# Antibody Fv variants against Proline rich 5

Target, Proline rich 5 from Tetrapoda: RQLLKTELGSFFTEYLQNQLLTKGMVILRDKIRFYEGQKLLDSLAETWDFFFSDVLPTLQAIFYPVQGKEPSVRQLALLHFRNTITLSVKLEDALARAHARVPPAIVQMLLVLQ

Starting Fv, with heavy (H:) and light (L:) chains each numbered sequentially: VH: QVQLQESGPGLVKPSETLSLTCTVSGFSVRRSPWHWVRQAPGKGLEWLGVINLLGKATYNTPFTSRLTISVDTSKNQFSLKLSSVTAADTAVYYCARLTYDDSSHWGQGTLVTVSS VL: EIVLTQSPDFQSVTPKEKVTITCRASQSVGDDLHWYQQKPDQSPKLLIKHASTLESGIPSRFSGSGSGTDFTLTINSLEAEDAATYYCQQGYDDTVTFGQGTKLEIK

Co-folded model of the target and the binder:
């Protein structure tokens, strides 16, 4: 805790955040990476709900915010989710279907990640 | 419950642009694709197009050069503009949600007459 | 483009008879085929979704069957209130198509 409040602790904390986030997002991505169409929308919605309701609060509890430090663990986690998961799946194709049913979590995800 | 209501002028002059708005109640316009369908008097249903939640529209082939569908999220509305109209564009125009998760939802329809 | 062809175009029927309406797709639409009822001056009303699933609030005398290219709507004991025009509709791809319609009248 004392170490996390120094410049060395801040550097070390940022390194751990990026390693945890990289491995975590790959695991989440790999569960859904081959889905398409409505199955993709439903699976991505479940993944986002888990990430936003469970993973994010847990990360914020583990990594106490450093005053004035950017990016925060929240900002980093959102960026990693967008870049590793949201941008790597065929989301636009799934949304283009004439009868696509869009889960509320997908709408929330798009609002938050913009 | 989800409700759709068409609004706009009932009379449009030939060569002008037909403009309609669908107001959505009880559901966010951002959460679904939205459709326009029309029906000429005594004729069948004709699909015009759809707009997805990312703002991309797909149009029925005969209308690709004349039809624009758009969304206004601040008003919870989506709209249709059909340019260069003729008497053949006289019809009842419906807005609709066609996802079939619970039901389908249609507006009441609005008659648009193209006449000088 | 996926074309839906209904048969017959028109049918005059006696109450309590069984009515069968067919819809043939020009290519497979899986089960993404839906049936609507439309009465004069009204919006279309969903009867059957996904080929065979009865919509909530629709009488059990209505049923649907089929998959791929050949679909059937059945009204098992026609009521006077069933006089209407019936449409099949597909959305298998990124477009929507309606059949040309089948008008039912009461004798």
């Amino acid at each position: 805790r004392q170490l996390l409040k120094t410049e060395l602790g801040s550097f070390f904390t940022e390194y751990l955040q990026n390693q945890l986030l990289t491995k975590g997002m790959v695991i989440l991505r790999d569960k859904i990476r081959f889905y398409e169409g409505q199955k993709l929308l439903d699976s991505l919605a479940e993944t986002w709900d888990f990430f936003f309701s469970d993973v994010l609060p847990t990360l914020q509890a583990i990594f106490y915010p450093v005053q004035g430090k950017e990016p925060s663990v929240r900002q980093l986690a959102l960026l990693h989710f967008r870049n590793t998961i949201t941008l790597s799946v065929k989301l636009e194709d799934a949304l283009a279907r004439a009868h696509a049913r869009v889960p509320p979590a997908i709408v929330q995800m798009l609002l938050v990640l913009q | 419950q989800v409700q759709l209501q068409e609004s706009g002028p009932g009379l449009v002059k030939p060569s002008e642009t037909l403009s309609l708005t669908c107001t959505v109640s009880g559901f966010s316009v951002r959460r679904s694709p939205w459709h326009w369908v029309r029906q000429a008097p005594g004729k069948g249903l004709e699909w015009l197009g759809v707009i997805n939640l990312l703002g991309k529209a797909t149009y029925n082939t005969p209308f690709t050069s004349r039809l624009t569908i758009s969304v206004d999220t601040s008003k919870n509305q989506f709209s249709l503009k059909l340019s260069s109209v003729t008497a053949a564009d006289t019809a009842v125009y419906y807005c609709a949600r066609l996802t079939y998760d619970d039901s389908s939802h249609w507006g009441q329809g609005t008659l648009v007459t193209v006449s000088s | 483009e996926i074309v839906l062809t209904q048969s017959p175009d028109f049918q005059s029927v006696t109450p309590k008879e069984k009515v069968t309406i067919t819809c043939r797709a020009s290519q497979s639409v899986g089960d993404d085929l839906h049936w609507y009822q439309q009465k004069p001056d009204q919006s279309p009303k969903l009867l059957i979704k996904h080929a065979s699933t009865l919509e909530s609030g629709i009488p059990s005398r209505f049923s649907g069957s089929g998959s791929g290219t050949d679909f059937t709507l059945t009204i098992n004991s026609l009521e006077a209130e069933d006089a209407a025009t019936y449409y099949c509709q597909q959305g298998y791809d990124d477009t929507v198509t309606f059949g040309q319609g089948t008008k039912l009248e009461i004798k």

All structures and effects on binding were computed, not measured, and may be mistaken.

## Step 1: D to H at position L:32

Mutating D to H at position L:32, in CDR-L1, decreased predicted affinity. Neither the starting Fv nor the variant could be placed reliably on the target, so contacts offered no explanation. The starting Fv remained the parent.

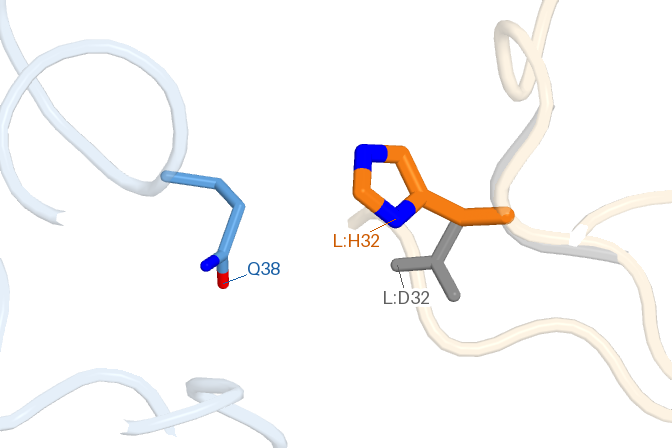
D to H at L:32 near target Q38, with the old binder overlaid on the new pose (old side chain gray, new orange, target blue). In every panel, a dashed line is a polar contact in that particular model; the text goes by what most predictions agree on, which may be fewer bonds.

## Step 2: G to L at position L:91, D to L at position L:93

Predicted affinity decreased with two CDR-L3 mutations, G to L at position L:91 and D to L at position L:93. The binding mode was again too uncertain to interpret, and both were dropped.

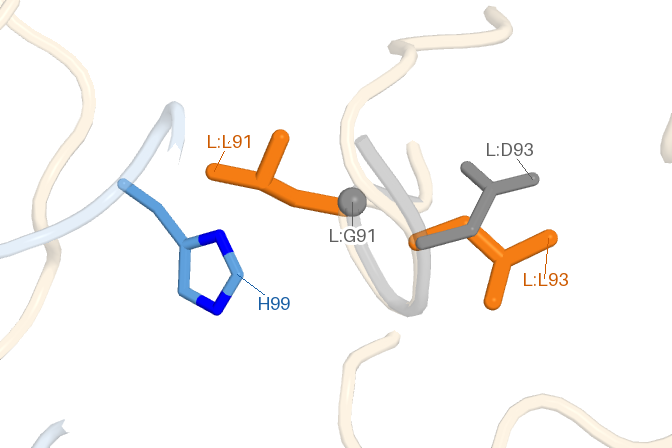
Leucine mutations at L:91 and L:93 near target H99, with the old binder overlaid on the new pose.

## Step 3: D to G at position L:93, D to S at position L:94

Changing D to G at position L:93 and D to S at position L:94 greatly increased predicted affinity, and this variant became the parent. The complex was now well defined: L:G93 made a backbone-to-backbone hydrogen bond with target A98, while L:S94 brushed target A96, R97 and A98. Glycine's flexibility may have let the backbones meet, or shedding negative charge may have helped. Neither mutation was tested alone.

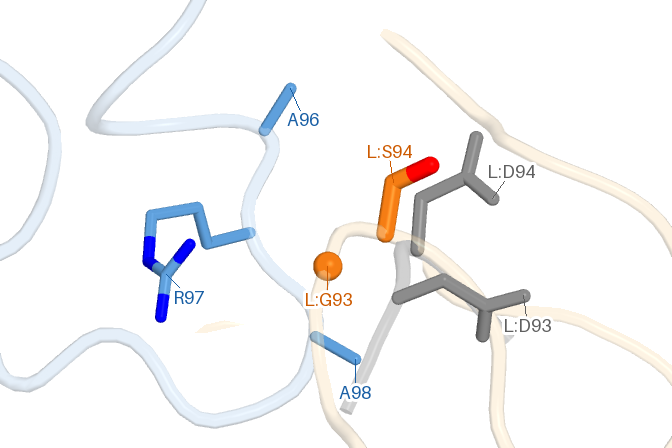
D to G at L:93 and D to S at L:94, with target A96, R97 and A98.

## Step 4: L to I at position H:53, G to A at position L:91

L to I at position H:53 with G to A at position L:91 left predicted affinity about level, so the parent stayed. In CDR-H2, H:L53 had rested against target L95 and L110; isoleucine kept L95 and traded L110 for V102. L:A91 pressed against target H99, which glycine had only grazed. Elsewhere, H:R30 lost target V107 and H:K56 lost target A96, so gains and losses may have cancelled.

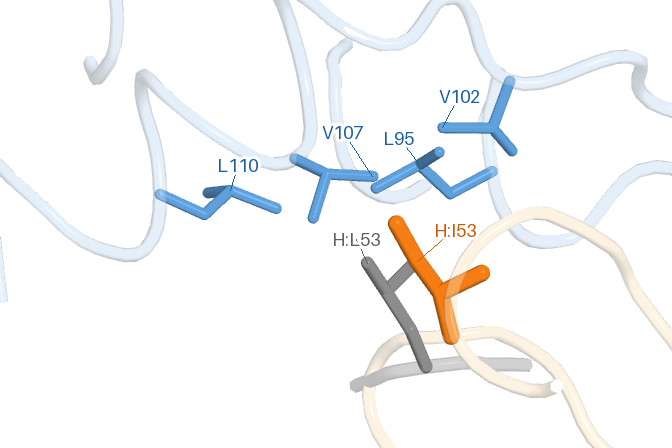
L to I at H:53, with target L95, V102, V107 and L110.

## Step 5: R to K at position H:31, G to Y at position L:91

Combining R to K at position H:31 with G to Y at position L:91 sharply decreased predicted affinity. In the parent, H:R31 of CDR-H1 lay against target P104 and shared a backbone hydrogen bond with target V102, while L:G91 skimmed target A98 and H99. The variant had no dependable placement. Tyrosine may have crowded the target loop, although the lysine could also have contributed.

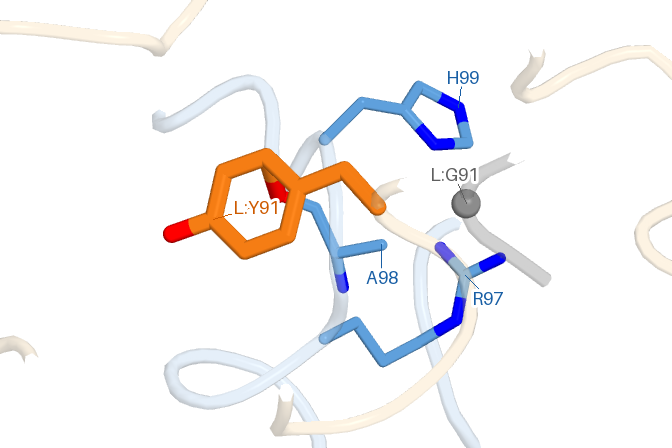
G to Y at L:91, with target R97, A98 and H99.

## Step 6: D to H at position L:32, G to T at position L:91

D to H at position L:32 plus G to T at position L:91 caused a large decrease in predicted affinity. L:D32 had hydrogen-bonded to target H99, and the variant's contacts were uncertain. Histidine may be a poorer partner for that residue than a carboxylate, and branched threonine may have fitted badly beside it.

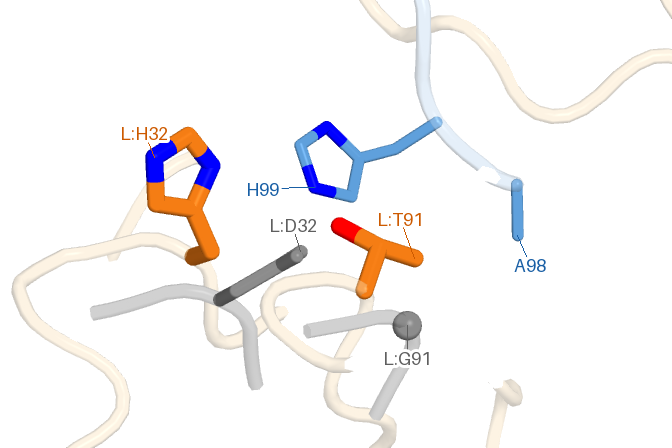
D to H at L:32 and G to T at L:91, with target A98 and H99.

## Step 7: R to V at position H:30, T to W at position H:99

After R to V at position H:30 and T to W at position H:99, predicted affinity fell steeply. H:R30 had leaned on target V107. In CDR-H3, H:T99 had hydrogen-bonded to the backbone of target A100 and lain against target R101. No clear binding mode remained, perhaps because tryptophan lacks threonine's hydroxyl and needs far more room.

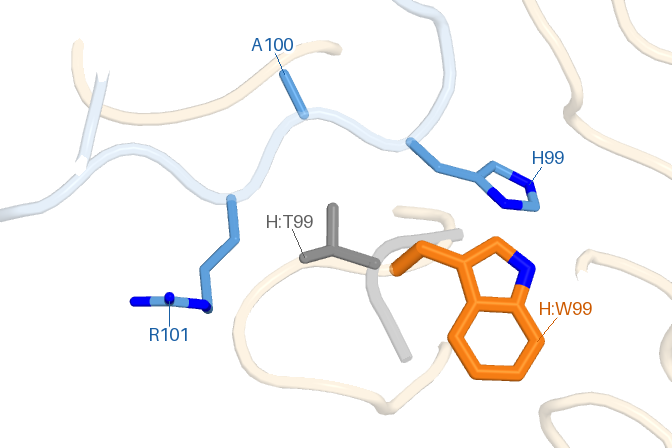
T to W at H:99, with target H99, A100 and R101.

## Step 8: D to R at position H:101, T to V at position L:95

Mutating D to R at position H:101 and T to V at position L:95 strongly decreased predicted affinity. H:D101 had formed a salt bridge with target R101, whereas L:T95 had scarcely reached target A98. Repulsion between the arginines was a plausible cause, but the variant could not be positioned well enough to show it.

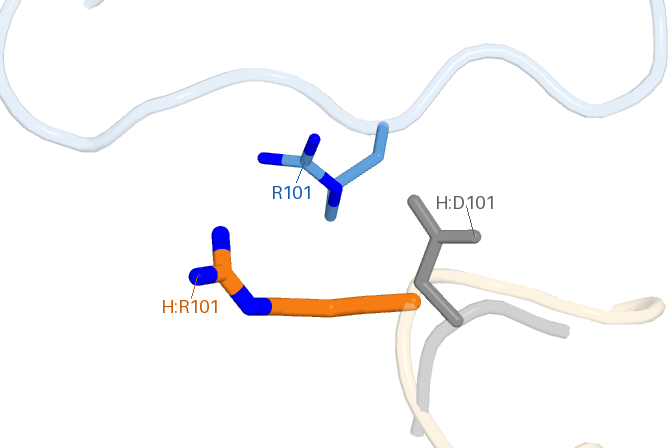
D to R at H:101 near target R101, with the variant overlaid on the parent's pose.

## Step 9: R to L at position H:31, L to F at position H:54

With R to L at position H:31 and L to F at position H:54, predicted affinity was far lower. H:L54 had fitted against E92 and L95 on a target helix, where a rigid aromatic ring may have been too large. The variant's placement was unresolved, and a cost from altering H:31 beside target V102 and P104 could not be excluded.

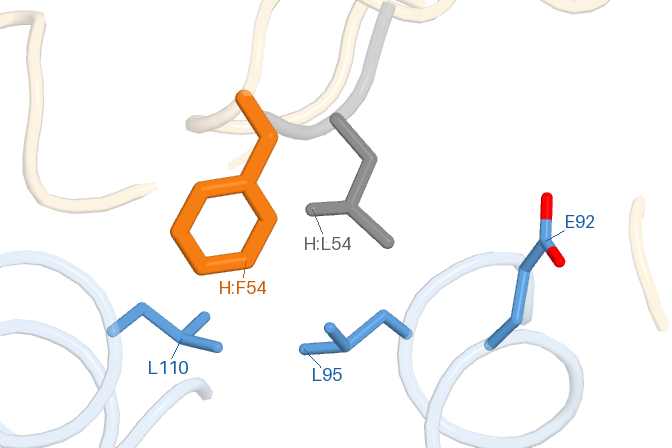
L to F at H:54, with target E92, L95 and L110.

## Step 10: R to H at position H:30, H to A at position H:35

R to H at position H:30 together with H to A at position H:35 greatly decreased predicted affinity. H:H35 had sat against target A98 and hydrogen-bonded to its backbone, a bond that alanine's side chain cannot make. Histidine at H:30 may also have lacked arginine's reach toward target V107. No trustworthy complex emerged to distinguish these explanations.

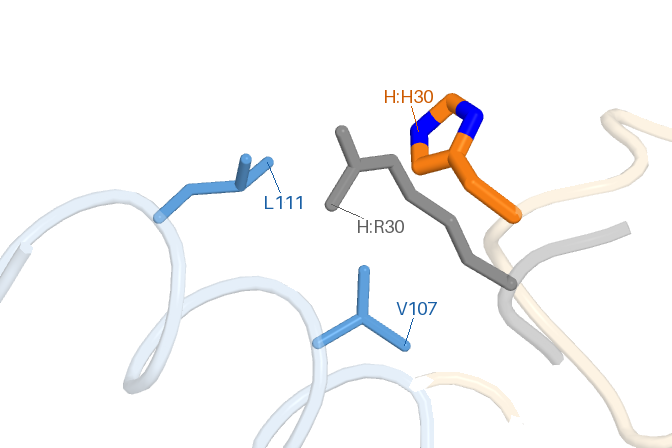
R to H at H:30 near target V107 and L111, with the variant overlaid on the parent's pose.

## Step 11: R to G at position H:31, Y to S at position L:92

R to G at position H:31 with Y to S at position L:92 increased predicted affinity, and both were carried forward. H:G31 only grazed target V102 and V107, giving up the backbone bond to V102 and the contact with P104. L:S92 lightly met target R97, whereas tyrosine had no stable partner. H:R30 lost target V107, H:K56 lost target A96, and H:T99 lost its hydrogen bond to target A100. These changes, mostly losses, did not explain the gain.

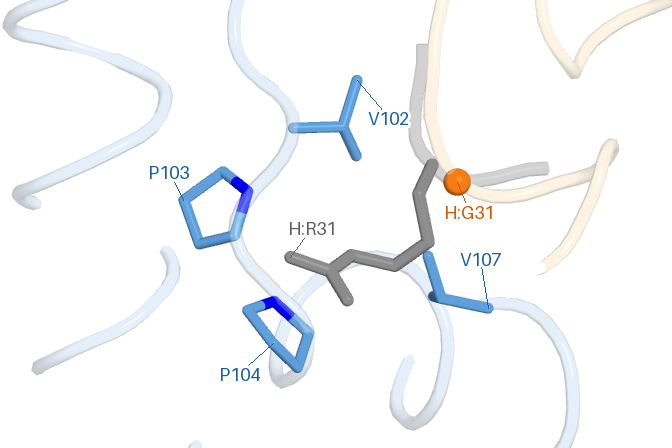
R to G at H:31, with target V102, P103, P104 and V107.

## Step 12: L to D at position H:98

On its own, L to D at position H:98 sharply decreased predicted affinity. The leucine had made only glancing contact with target H99, yet the variant had no settled binding mode. Leucine may have supported the base of CDR-H3, where burying a charge would be costly.

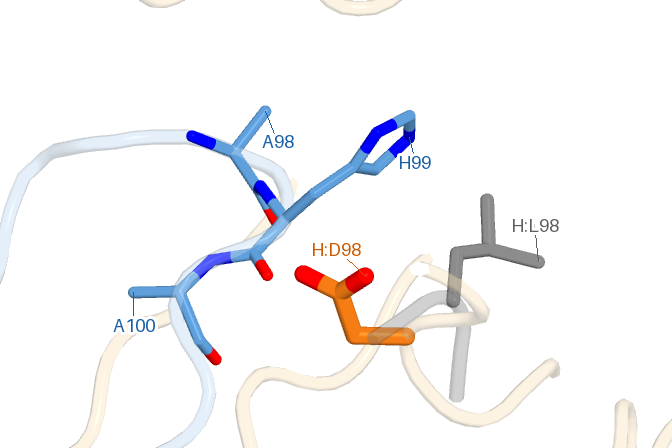
L to D at H:98 near target A98, H99 and A100, with the variant overlaid on the parent's pose.

## Step 13: L to I at position H:53

L to I at position H:53, this time alone, increased predicted affinity and gave the new parent. Leucine had contacted target L95, V102 and L110. Isoleucine kept only L95 and V102, and H:N52 no longer nestled against target L95. The beta-branched shape may have suited this hydrophobic patch better, though the contacts did not establish that. Step 4 had differed in both its parent and its accompanying mutation.

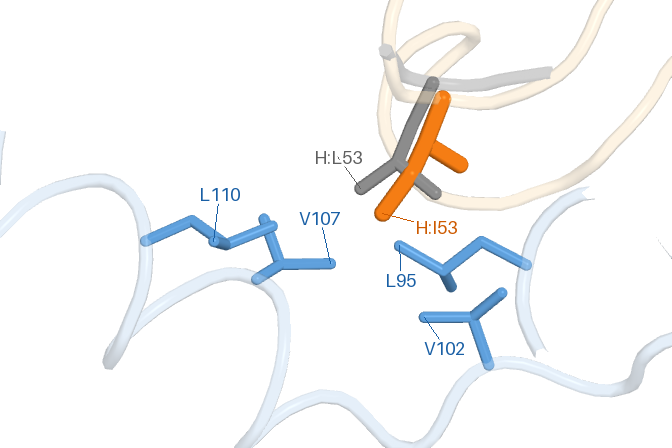
L to I at H:53, with target L95, V102, V107 and L110.

## Step 14: P to R at position H:33, L to F at position H:98

Changing P to R at position H:33 and L to F at position H:98 brought a steep decrease in predicted affinity. Compact H:P33 had rested on target A100, and H:L98 had skimmed target A98 and H99. The new contacts were uncertain, but either larger side chain could have crowded the target loop.

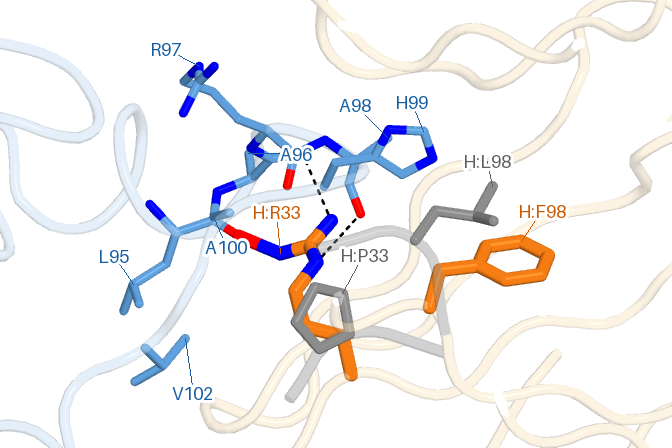
P to R at H:33 and L to F at H:98, with target L95 through A100 and V102.

## Step 15: R to S at position H:30, N to W at position H:52

Following R to S at position H:30 and N to W at position H:52, predicted affinity decreased greatly. In the parent, H:R30 lay against target L111 and H:N52 hydrogen-bonded to the backbone of target L95. The variant lacked a reliable placement; serine may have been too short, or tryptophan too bulky to replace a small amide.

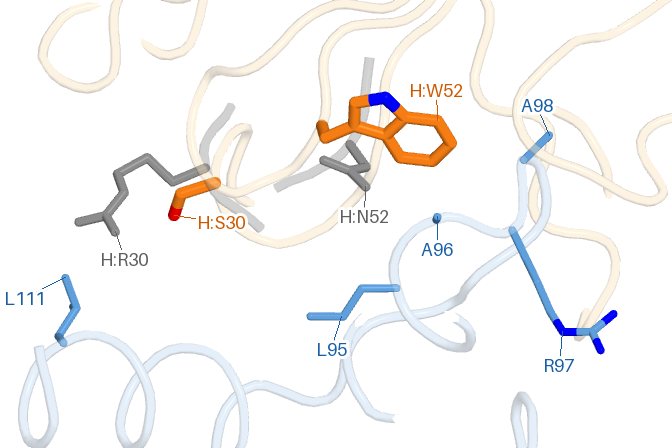
R to S at H:30 and N to W at H:52, with target L95 through A98 and L111.

## The resulting Fv and what the predictions favored

The step 13 variant was the best overall, with predicted affinity far above the start and a confidently modelled interface. It carried H:G31, H:I53, L:S92, L:G93 and L:S94.

Final sequence: VH: QVQLQESGPGLVKPSETLSLTCTVSGFSVRGSPWHWVRQAPGKGLEWLGVINILGKATYNTPFTSRLTISVDTSKNQFSLKLSSVTAADTAVYYCARLTYDDSSHWGQGTLVTVSS VL: EIVLTQSPDFQSVTPKEKVTITCRASQSVGDDLHWYQQKPDQSPKLLIKHASTLESGIPSRFSGSGSGTDFTLTINSLEAEDAATYYCQQGSGSTVTFGQGTKLEIK

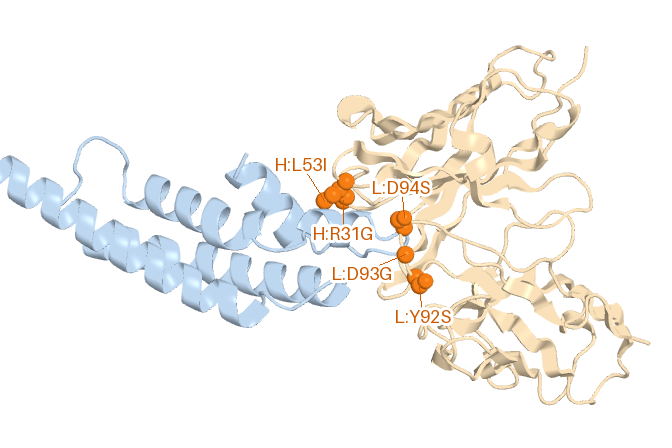
The final complex, with the target pale blue, the binder pale orange and side chains differing from the start as orange spheres.

The predictions favored a binder that met the exposed backbone in and beside the target's R97 to V102 loop with hydrogen bonds: H:N52 to target L95, and H:H35 and L:G93 to target A98. Target H99 took polar partners at L:D32 and L:Q89 and an aromatic neighbor at H:Y100. Compact H:P33 covered target A100, while small H:T99 and acidic H:D101 lay against target R101.

Beside that loop, medium-sized aliphatic side chains were favored, with H:I53 on target L95 and V102 and H:L54 on target E92 and L95. The long H:R30 reached target L111. Glycine or serine suited H:31 and L:92 through L:94.

The clearest thing to avoid was aspartate at H:98. On evidence mostly from paired mutations, the predictions also disfavored histidine at L:32, arginine at H:101, aspartates together at L:93 and L:94, anything larger than alanine at L:91, shorter side chains at H:30 or H:35, and added bulk at H:33, H:52, H:54, H:98 or H:99.